The starting design is a nanobody modelled against a DUF7227 domain-containing protein from Variovorax.

Target sequence, possibly a single domain: MVRVSRNRKTGPIPVTTTSANSCPPTCGFKGNGCYAQSGPLAIHWKCVSEGRRGYSFDELLLEISTLRRHALWRHNQAGDLTPEAPGVIDGRKLTRLAMANRGRRGFTYTHYLPTPANRIAIRQANRLGFTVNLSAESLRQADEYLDHGVAPVVVVLPPSAVKATRTPAGRHVIVCPASTGNADCLNCGICQQRDRTSIVGFPAHGSGAKRVEAIFFKEVRP

Starting nanobody: QVQLVESGGGLVQAGGSLRLSCAASGFTDDIVLMNWFRRAPGKEREFVAAIRLDDDLTFYTDSVQGRFTISRDHAKNTVSLQMNSLRPEDTAVYYCAALRRRSDKLRMYWGQGTRVTVSA

The predicted pose of the binder on its target:
């Protein structure tokens, strides 16, 4: 765990990073615009993935336990939830993580598809107060994810997205205030709000941004 | 200061049980975790178990999961480690440790240890 993030958008909160092997095989952004695979964060994530920096899962839970009560913290500034099989979240480990978070305000994002099994694990973590956001790759997918009723949703937006929009089902999409320089995660806190109705949009960065833009403009036609 | 005194160590045959106890005294109000660590001969000290004092959540290293149980007595300010199904590789000096947080600084306080020997 990094006790004070130096990432300007995240702000000075505790963050964790897990190896690239934690990402599901169905992540459409693995190698194709995934924020963690470009820039300064990619160097840190490579070190964690190679075992040169990081904790075992049990050490992670102990580190979370040392956070002060009500501390806002982000799980996986890079990486994703621990799998028990390809595309399947380890529900026992996620529940243990959520229990370690009890009394704190932890949040994360996942690219695991909300299959029936994954929905059970994600719903349980959110009920325990560890906010797991489903990461949608399109506005259409964001609507599908919210229809499950198990988690708040975030979505990737084209780099040019600077104002709020709506999904095809009419749901509000708010551009992440940290992306516009108006806030950081410490001051914002919206991604930790498990019962929010708004979708948080993140403008894409790096080499995969053109693909994100193509997907977006297929869905947001006047 | 935090002062920690362990007890309950000894010699036991494999498959047997022991119960370790740790009494904490001094400035105990800011303790976040009570821990058990162990040091086997010729090896580095390793984590065994912990209990979080605000809600009694417990943590175990994989090799003791299901065999060891950490608990505490709120009235006596003591932490115990029940060790069942003991194996020769559990032979070590067992240390009680208290993780105290003051402001944003963490400090570990250590007991003197109690020896556990598990014979084949």
């Amino acid at each position: 765990m990094v006790r004070v993030s130096r990432n300007r958008k995240t702000g000075p909160i505790p963050v964790t990073t897990t190896s690239a092997n934690s990402c599901p095989p169905t992540c459409g952004f693995k190698g194709n615009g995934c924020y963690a695979q470009s820039g300064p964060l990619a160097i840190h994530w490579k070190c964690v993935s190679e075992g040169r920096r990081g904790y075992s899962f049990d050490e992670l839970l102990l580190e979370i336990s040392t956070l002060r009560r009500h501390a806002l913290w982000r799980h996986n500034q890079a990486g994703d939830l621990t799998p028990e099989a390809p595309g399947v979240i380890d529900g026992r480990k996620l529940t243990r993580l959520a229990m370690a978070n009890r009394g704190r305000r932890g949040f994360t994002y996942t690219h695991y598809l909300p299959t029936p099994a994954n929905r059970i694990a994600i719903r349980q973590a959110n009920r325990l107060g560890f906010t797991v956001n489903l990461s949608a790759e399109s506005l259409r997918q964001a609507d599908e994810y919210l229809d499950h009723g198990v988690a708040p949703v975030v979505v990737v937006l084209p780099p040019s997205a600077v104002k709020a929009t709506r999904t095809p089902a009419g749901r509000h999409v708010i551009v992440c205030p940290a992306s516009t320089g108006n806030a950081d995660c410490l001051n914002c806190g919206i991604c930790q709000q498990r019962d929010r109705t708004s979708i948080v949009g993140f403008p894409a960065h790096g080499s995969g941004a053109k693909r994100v833009e193509a997907i977006f403009f297929k869905e947001v036609r006047p | 200061q935090v002062q920690l005194v362990e007890s309950g160590g000894g010699l036991v045959q494999a498959g047997g049980s022991l119960r370790l106890s740790c009494a904490a005294s001094g400035f105990t109000d800011d303790i976040v975790l009570m821990n058990w660590f162990r040091r086997a001969p010729g090896k580095e000290r390793e984590f065994v178990a912990a209990i979080r004092l605000d809600d009694d959540l417990t943590f175990y290293t994989d090799s003791v999961q299901g065999r060891f149980t950490i608990s505490r007595d709120h009235a006596k300010n003591t932490v115990s480690l029940q060790m069942n199904s003991l194996r020769p590789e559990d032979t070590a000096v067992y240390y009680c440790a208290a993780l105290r947080r003051r402001s944003d600084k963490l400090r570990m306080y250590w007991g003197q240890g109690t020896r556990v020997t598990v014979s084949a």

All structures and binding effects here come from computation, not experiment. Numbering is sequential along each chain, with no antibody scheme.

The binder's Leu33, Phe47, Leu57, Phe59 and Leu99 cover a helical patch formed by target Leu61, Leu62, Ser65, Thr66 and Met99. Binder Arg52 and Arg101 hydrogen-bond to the target's backbone, while binder Asp54 pairs with arginines in its loops.

What happens on changing binder Phe59 to Met? The ring, in CDR2, rests on target Leu61 and Leu62. The predicted effect is positive, and this variant becomes the incumbent, the best design so far and the base for further changes. The methionine lies against target Leu61 and Ser65, and the pose shifts, bringing binder Leu57 onto target Arg102. A flexible chain may fit this helix better than a rigid ring.

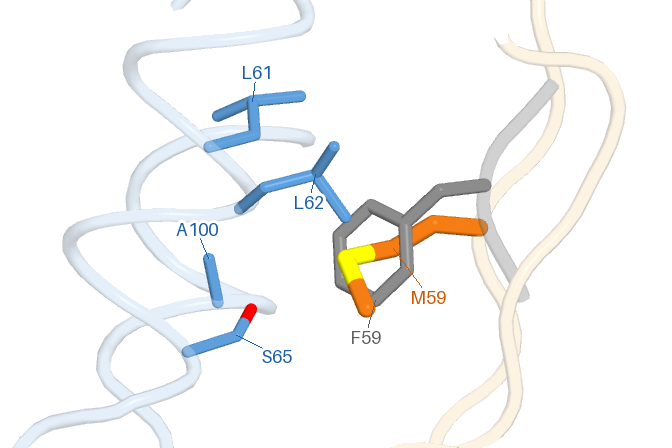
Phe59 to Met, with the old side chain gray, the new one orange, and target Leu61, Leu62, Ser65 and Ala100 blue. Only one of the repeated predictions is pictured each time, with dashes for its possible hydrogen bonds; some don't hold up in repeat predictions, and the text doesn't count them.

What about Arg52 to Leu with Arg101 to Lys? Binder Arg52, in CDR2, hydrogen-bonds to the backbone of target Ala100 and Arg102, and binder Arg101, in CDR3, to that of target Thr66. The pair is expected to hurt badly. No reliable pose emerges, perhaps because leucine's side chain cannot donate hydrogen bonds and lysine imitates arginine imperfectly.

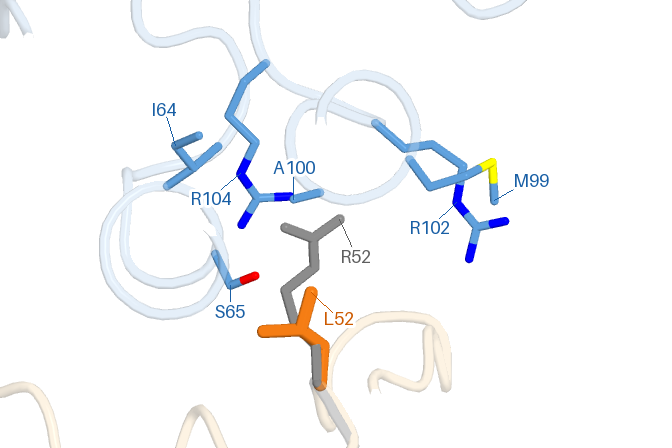
Arg52 to Leu, overlaid on the incumbent's pose, with target Ser65, Ala100, Arg102 and Arg104.

How do Arg52 to Tyr and Arg101 to Gln fare? Besides bonding to backbone, these binder arginines lean on like-charged target Arg104 and Arg68, respectively. The predicted effect is strongly negative, and the binder's placement becomes uncertain. Any relief from charge repulsion apparently fails to repay the loss of the arginines' contacts.

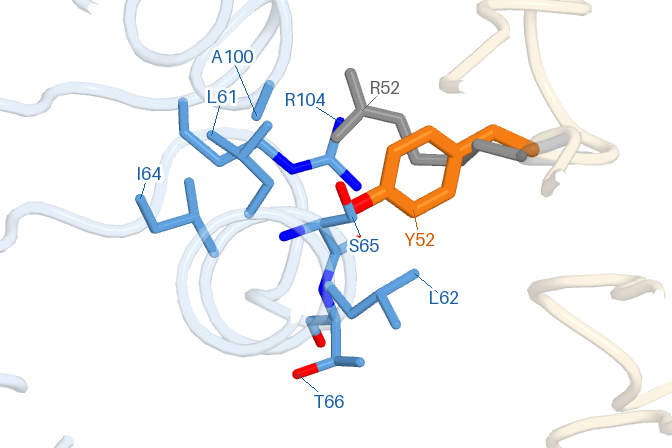
Arg52 to Tyr, overlaid on the incumbent's pose, with target Ser65, Ala100 and Arg104.

What does Asp54 to Gln do? This binder CDR2 residue forms salt bridges with target Arg69 and Arg104. The change is expected to hurt greatly, and leaves no dependable pose. Glutamine is polar but neutral, so the negative charge is probably what matters here.

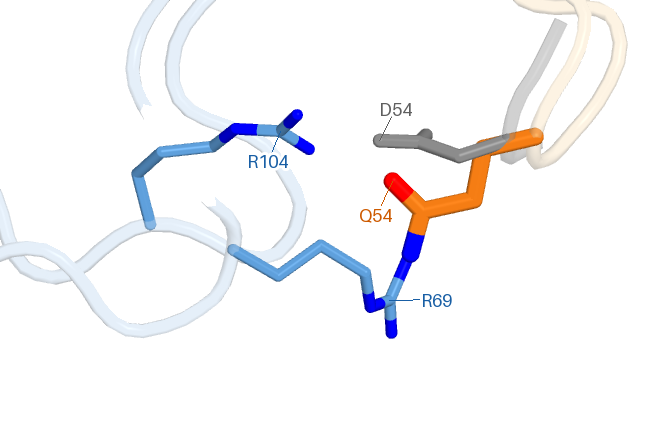
Asp54 to Gln, overlaid on the incumbent's pose, with target Arg69 and Arg104.

What follows from Met59 to Phe with Leu99 to Asp? Binder Met59 touches target Leu61 and Ser65, and binder Leu99, in CDR3, touches target Thr66. The predicted effect is large and negative. The restored ring meets target Leu61 and Ala100, the aspartate only grazes target Thr66, and binder Arg101 loses its backbone hydrogen bond. That loss may contribute, but neither change can be singled out.

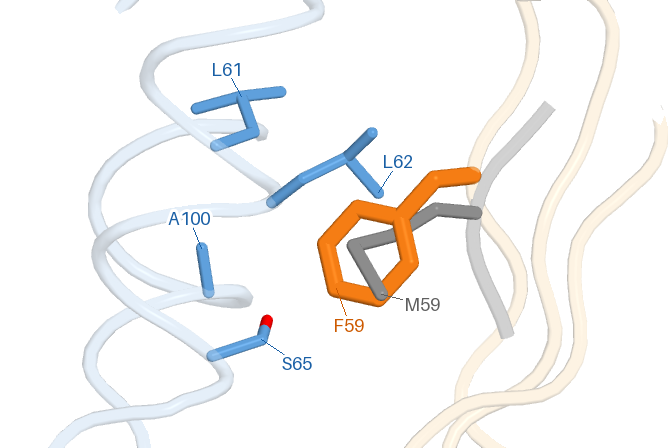
Met59 to Phe, with target Leu61, Leu62, Ser65 and Ala100.

And Arg101 to Lys alone? The binder's arginine bonds to the backbone of target Thr66 and lies along target Arg68. This is expected to hurt severely. Lysine merely brushes target Thr66, Leu67 and Arg68, and contacts elsewhere rearrange. Since the charge is unchanged, arginine's reach and flat, hydrogen-bonding tip seem to be what count.

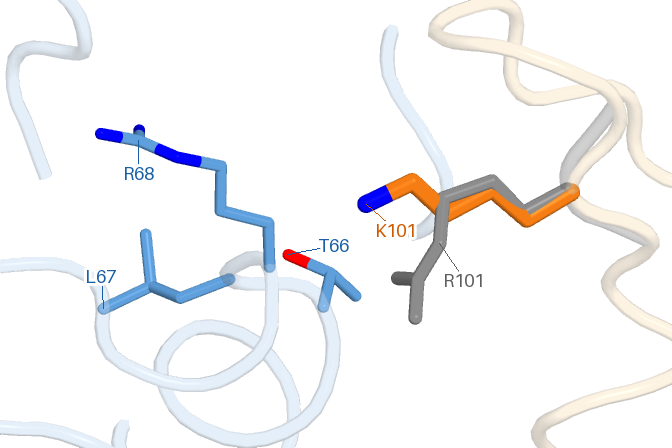
Arg101 to Lys, with the incumbent overlaid on the new pose beside target Thr66, Leu67 and Arg68.

What comes of Asp54 to Glu with Met108 to Arg? Binder Asp54 pairs with target Arg69 and Arg104, while binder Met108, in CDR3, has no consistent target contact. Together they are expected to help, and both enter the incumbent. Glutamate keeps the salt bridges, the new arginine finds no lasting partner, and binder Arg52 trades a backbone bond at target Ala100 for one at Ser65. The longer acid may reach its partners more comfortably, though either change could be responsible.

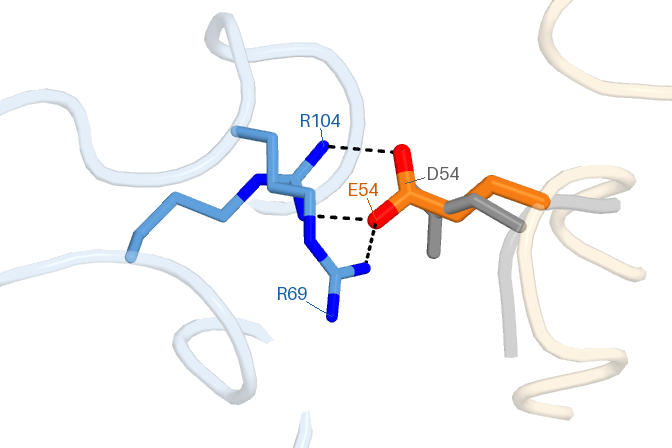
Asp54 to Glu, with target Arg69 and Arg104.

How does the design take Arg52 to Lys with Arg101 to Asn? Binder Arg52 now bonds to the backbone of target Ser65 and Arg102, and binder Arg101 to that of target Thr66. The predicted effect is sharply negative. In a different pose, lysine bonds to target Ser65 and touches Leu62 and Thr66, while asparagine hardly reaches the target. The arginines' backbone bonds probably help orient the nanobody.

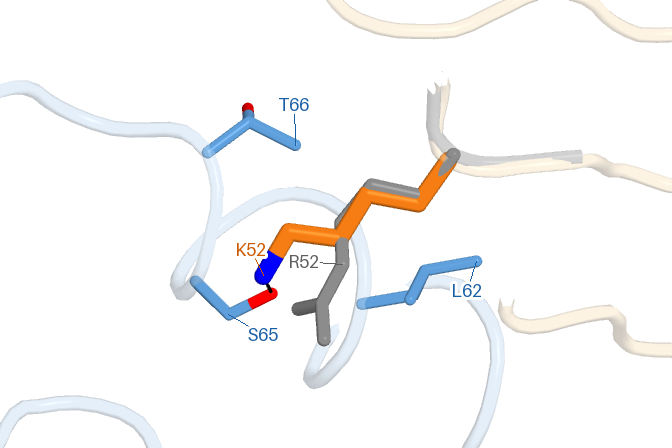
Arg52 to Lys, with the incumbent overlaid on the new pose beside target Leu62, Ser65 and Thr66.

What about Leu57 to Ile with Met59 to Val? In the binder's CDR2, the leucine rests on target Met99 and the methionine spans target Leu61, Leu62 and Ser65. The variant is expected to hurt considerably, and cannot be placed with confidence. Both replacements are hydrophobic but branch near the backbone, suggesting that shape and reach matter.

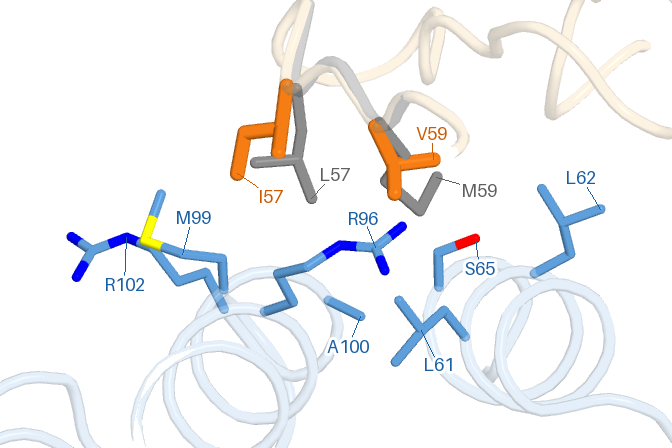
Leu57 to Ile and Met59 to Val, overlaid on the incumbent's pose, with target Leu61, Leu62, Ser65 and Met99.

What do Glu54 to Ala and Arg101 to Thr bring? The binder's glutamate pairs with target Arg69 and Arg104, and its arginine contacts target Thr66 and Arg68. A strongly negative effect is predicted, with no trustworthy pose. Presumably these short, neutral side chains replace neither the salt bridges nor the backbone bond.

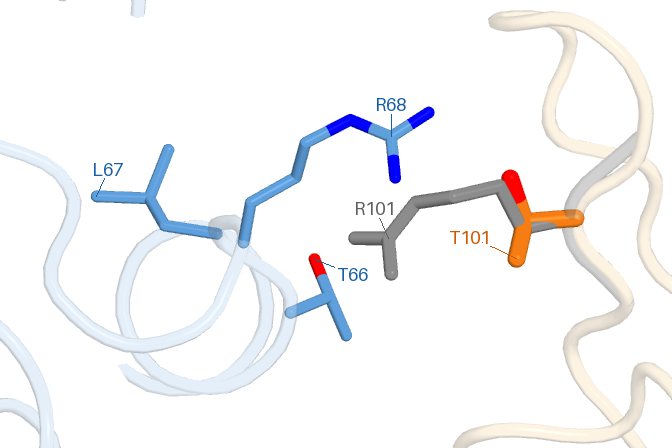
Arg101 to Thr, overlaid on the incumbent's pose, with target Thr66, Leu67 and Arg68.

And Glu54 to Trp with Met59 to Val? These binder positions hold, respectively, the target's Arg69 and Arg104 and its helix around Leu61. The pair is expected to hurt heavily, and no clear pose results. Losing the acid is a likely cause, possibly compounded by tryptophan's bulk and valine's short reach.

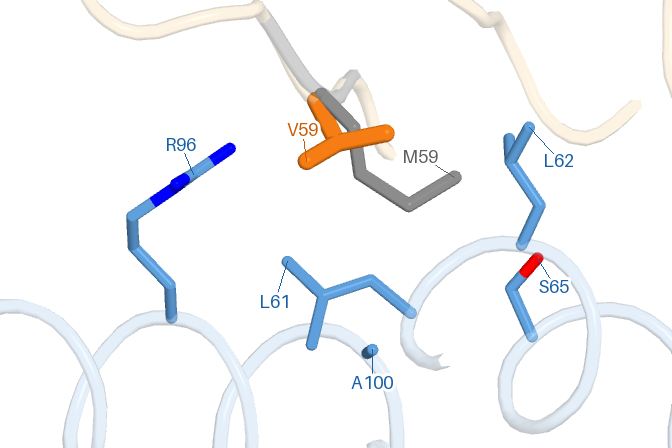
Met59 to Val, overlaid on the incumbent's pose, with target Leu61, Leu62 and Ser65.

What does Leu53 to Ser do? This binder CDR2 residue makes no regular contact with the target. The predicted effect is about neutral, so the incumbent stands. Serine is similarly unengaged, which probably explains the tolerance.

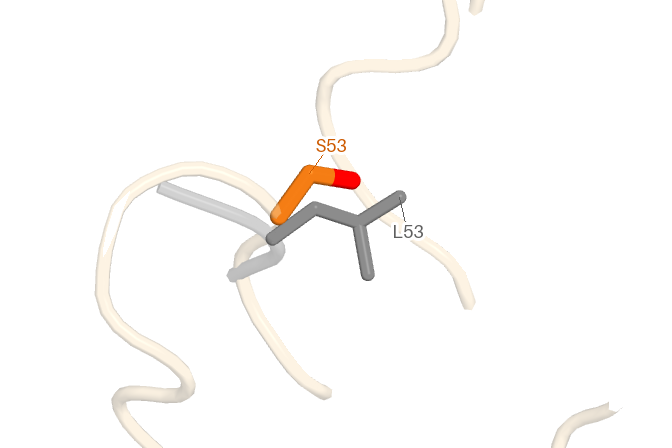
Leu53 to Ser, with no target residue near enough to draw.

How do Met59 to Phe and Leu99 to Asp fare now that the binder carries Glu54 and Arg108? The methionine covers target Leu61, Leu62 and Ser65, and the leucine touches target Thr66. The pair is expected neither to help nor to hurt, and is not kept. The ring meets target Ser65 and Ala100, and the aspartate has no stable contact, but binder Val32 and Leu106 settle against target Thr66. They may compensate, though the contacts do not fully explain why the earlier penalty disappears.

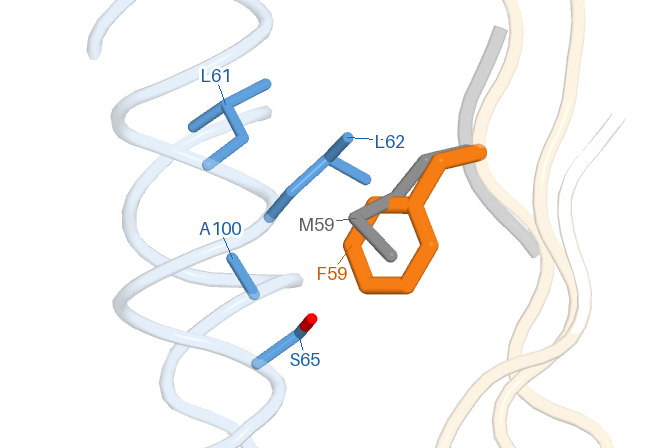
Met59 to Phe, with target Leu61, Leu62, Ser65 and Ala100.

What follows from Leu99 to Pro with Leu106 to Arg? In the binder's CDR3, the first leucine rests on target Thr66, while the second skims target Arg3 and Thr66. The predicted effect is negative. Proline keeps the Thr66 contact and the new arginine reaches target Tyr55 and Glu63. However, binder Arg101 loses its backbone bond, and binder Ser103 and Asp104 lose their bonds to target Arg68, which may outweigh the added packing.

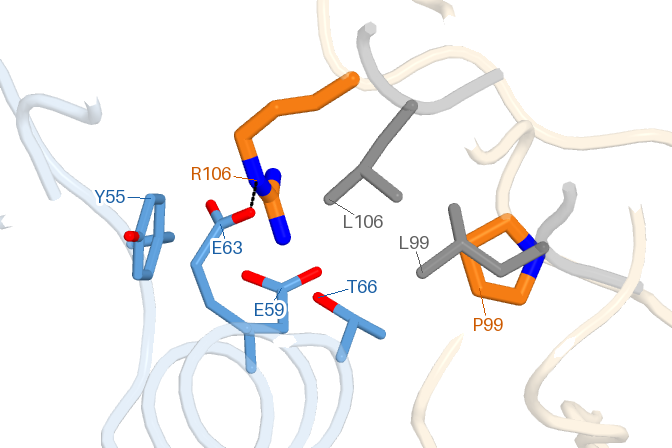
Leu99 to Pro and Leu106 to Arg, with the incumbent overlaid on the new pose beside target Tyr55, Glu63 and Thr66.

What about Leu99 to Asp with Arg100 to Tyr? Binder Leu99 touches target Thr66, while its CDR3 neighbor has no persistent target contact. The pair is expected to help, and both changes are kept. Aspartate scarcely touches target Thr66 and tyrosine finds no steady partner, but binder Val32 gains target Thr66, binder Leu33 gains target Ser65, and binder Arg52 regains the backbone of target Ala100. The benefit may be indirect, through loop shape, and cannot be assigned to either change alone.

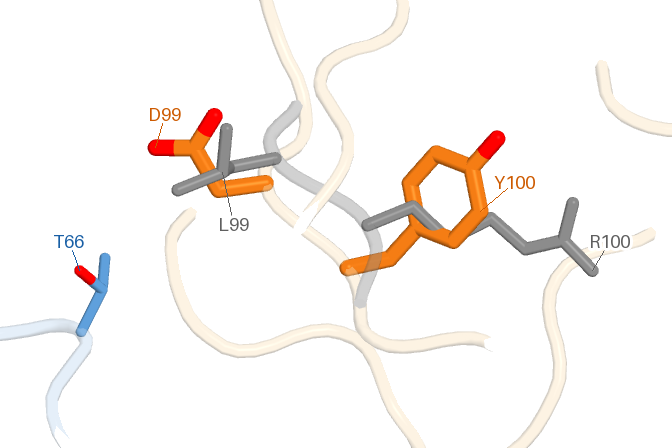
Leu99 to Asp and Arg100 to Tyr, with target Thr66.

This last variant is the best overall, predicted to be far better than the start, with a confidently modelled interface. It carries Asp54 to Glu, Phe59 to Met, Leu99 to Asp, Arg100 to Tyr and Met108 to Arg.

Final nanobody: QVQLVESGGGLVQAGGSLRLSCAASGFTDDIVLMNWFRRAPGKEREFVAAIRLEDDLTMYTDSVQGRFTISRDHAKNTVSLQMNSLRPEDTAVYYCAADYRRSDKLRRYWGQGTRVTVSA

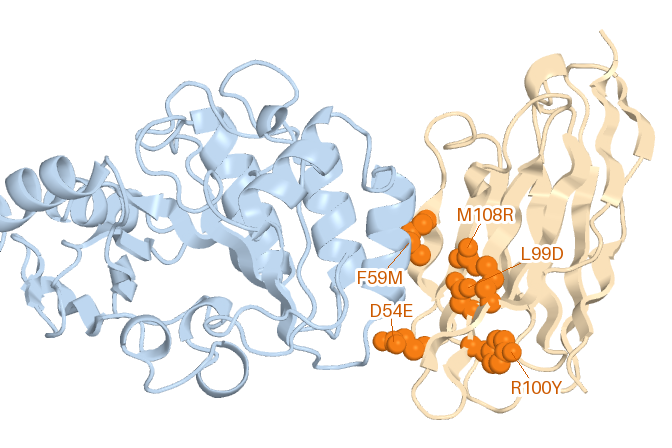
The final complex, with the target pale blue, the binder pale orange and side chains that differ from the start as orange spheres.

Against this target, the predictions favor hydrophobic cover on the helices, bordered by acids facing the target's arginines. Binder position 54 calls for an acid against target Arg69 and Arg104. In the final model, binder Asp55, Asp62 and Asp104 also form salt bridges, though none is tested by a change. Methionine suits binder position 59, over target Leu61, Leu62 and Ser65, with phenylalanine tolerated in some settings and binder Leu57 lying on target Met99.

The predictions also favor arginines at binder positions 52 and 101, bonding to target backbone despite nearby positive charge, although Arg52 is only ever changed alongside Arg101. They argue against removing the charge at binder position 54, replacing Arg101 even with lysine, or combining isoleucine at 57 with valine at 59.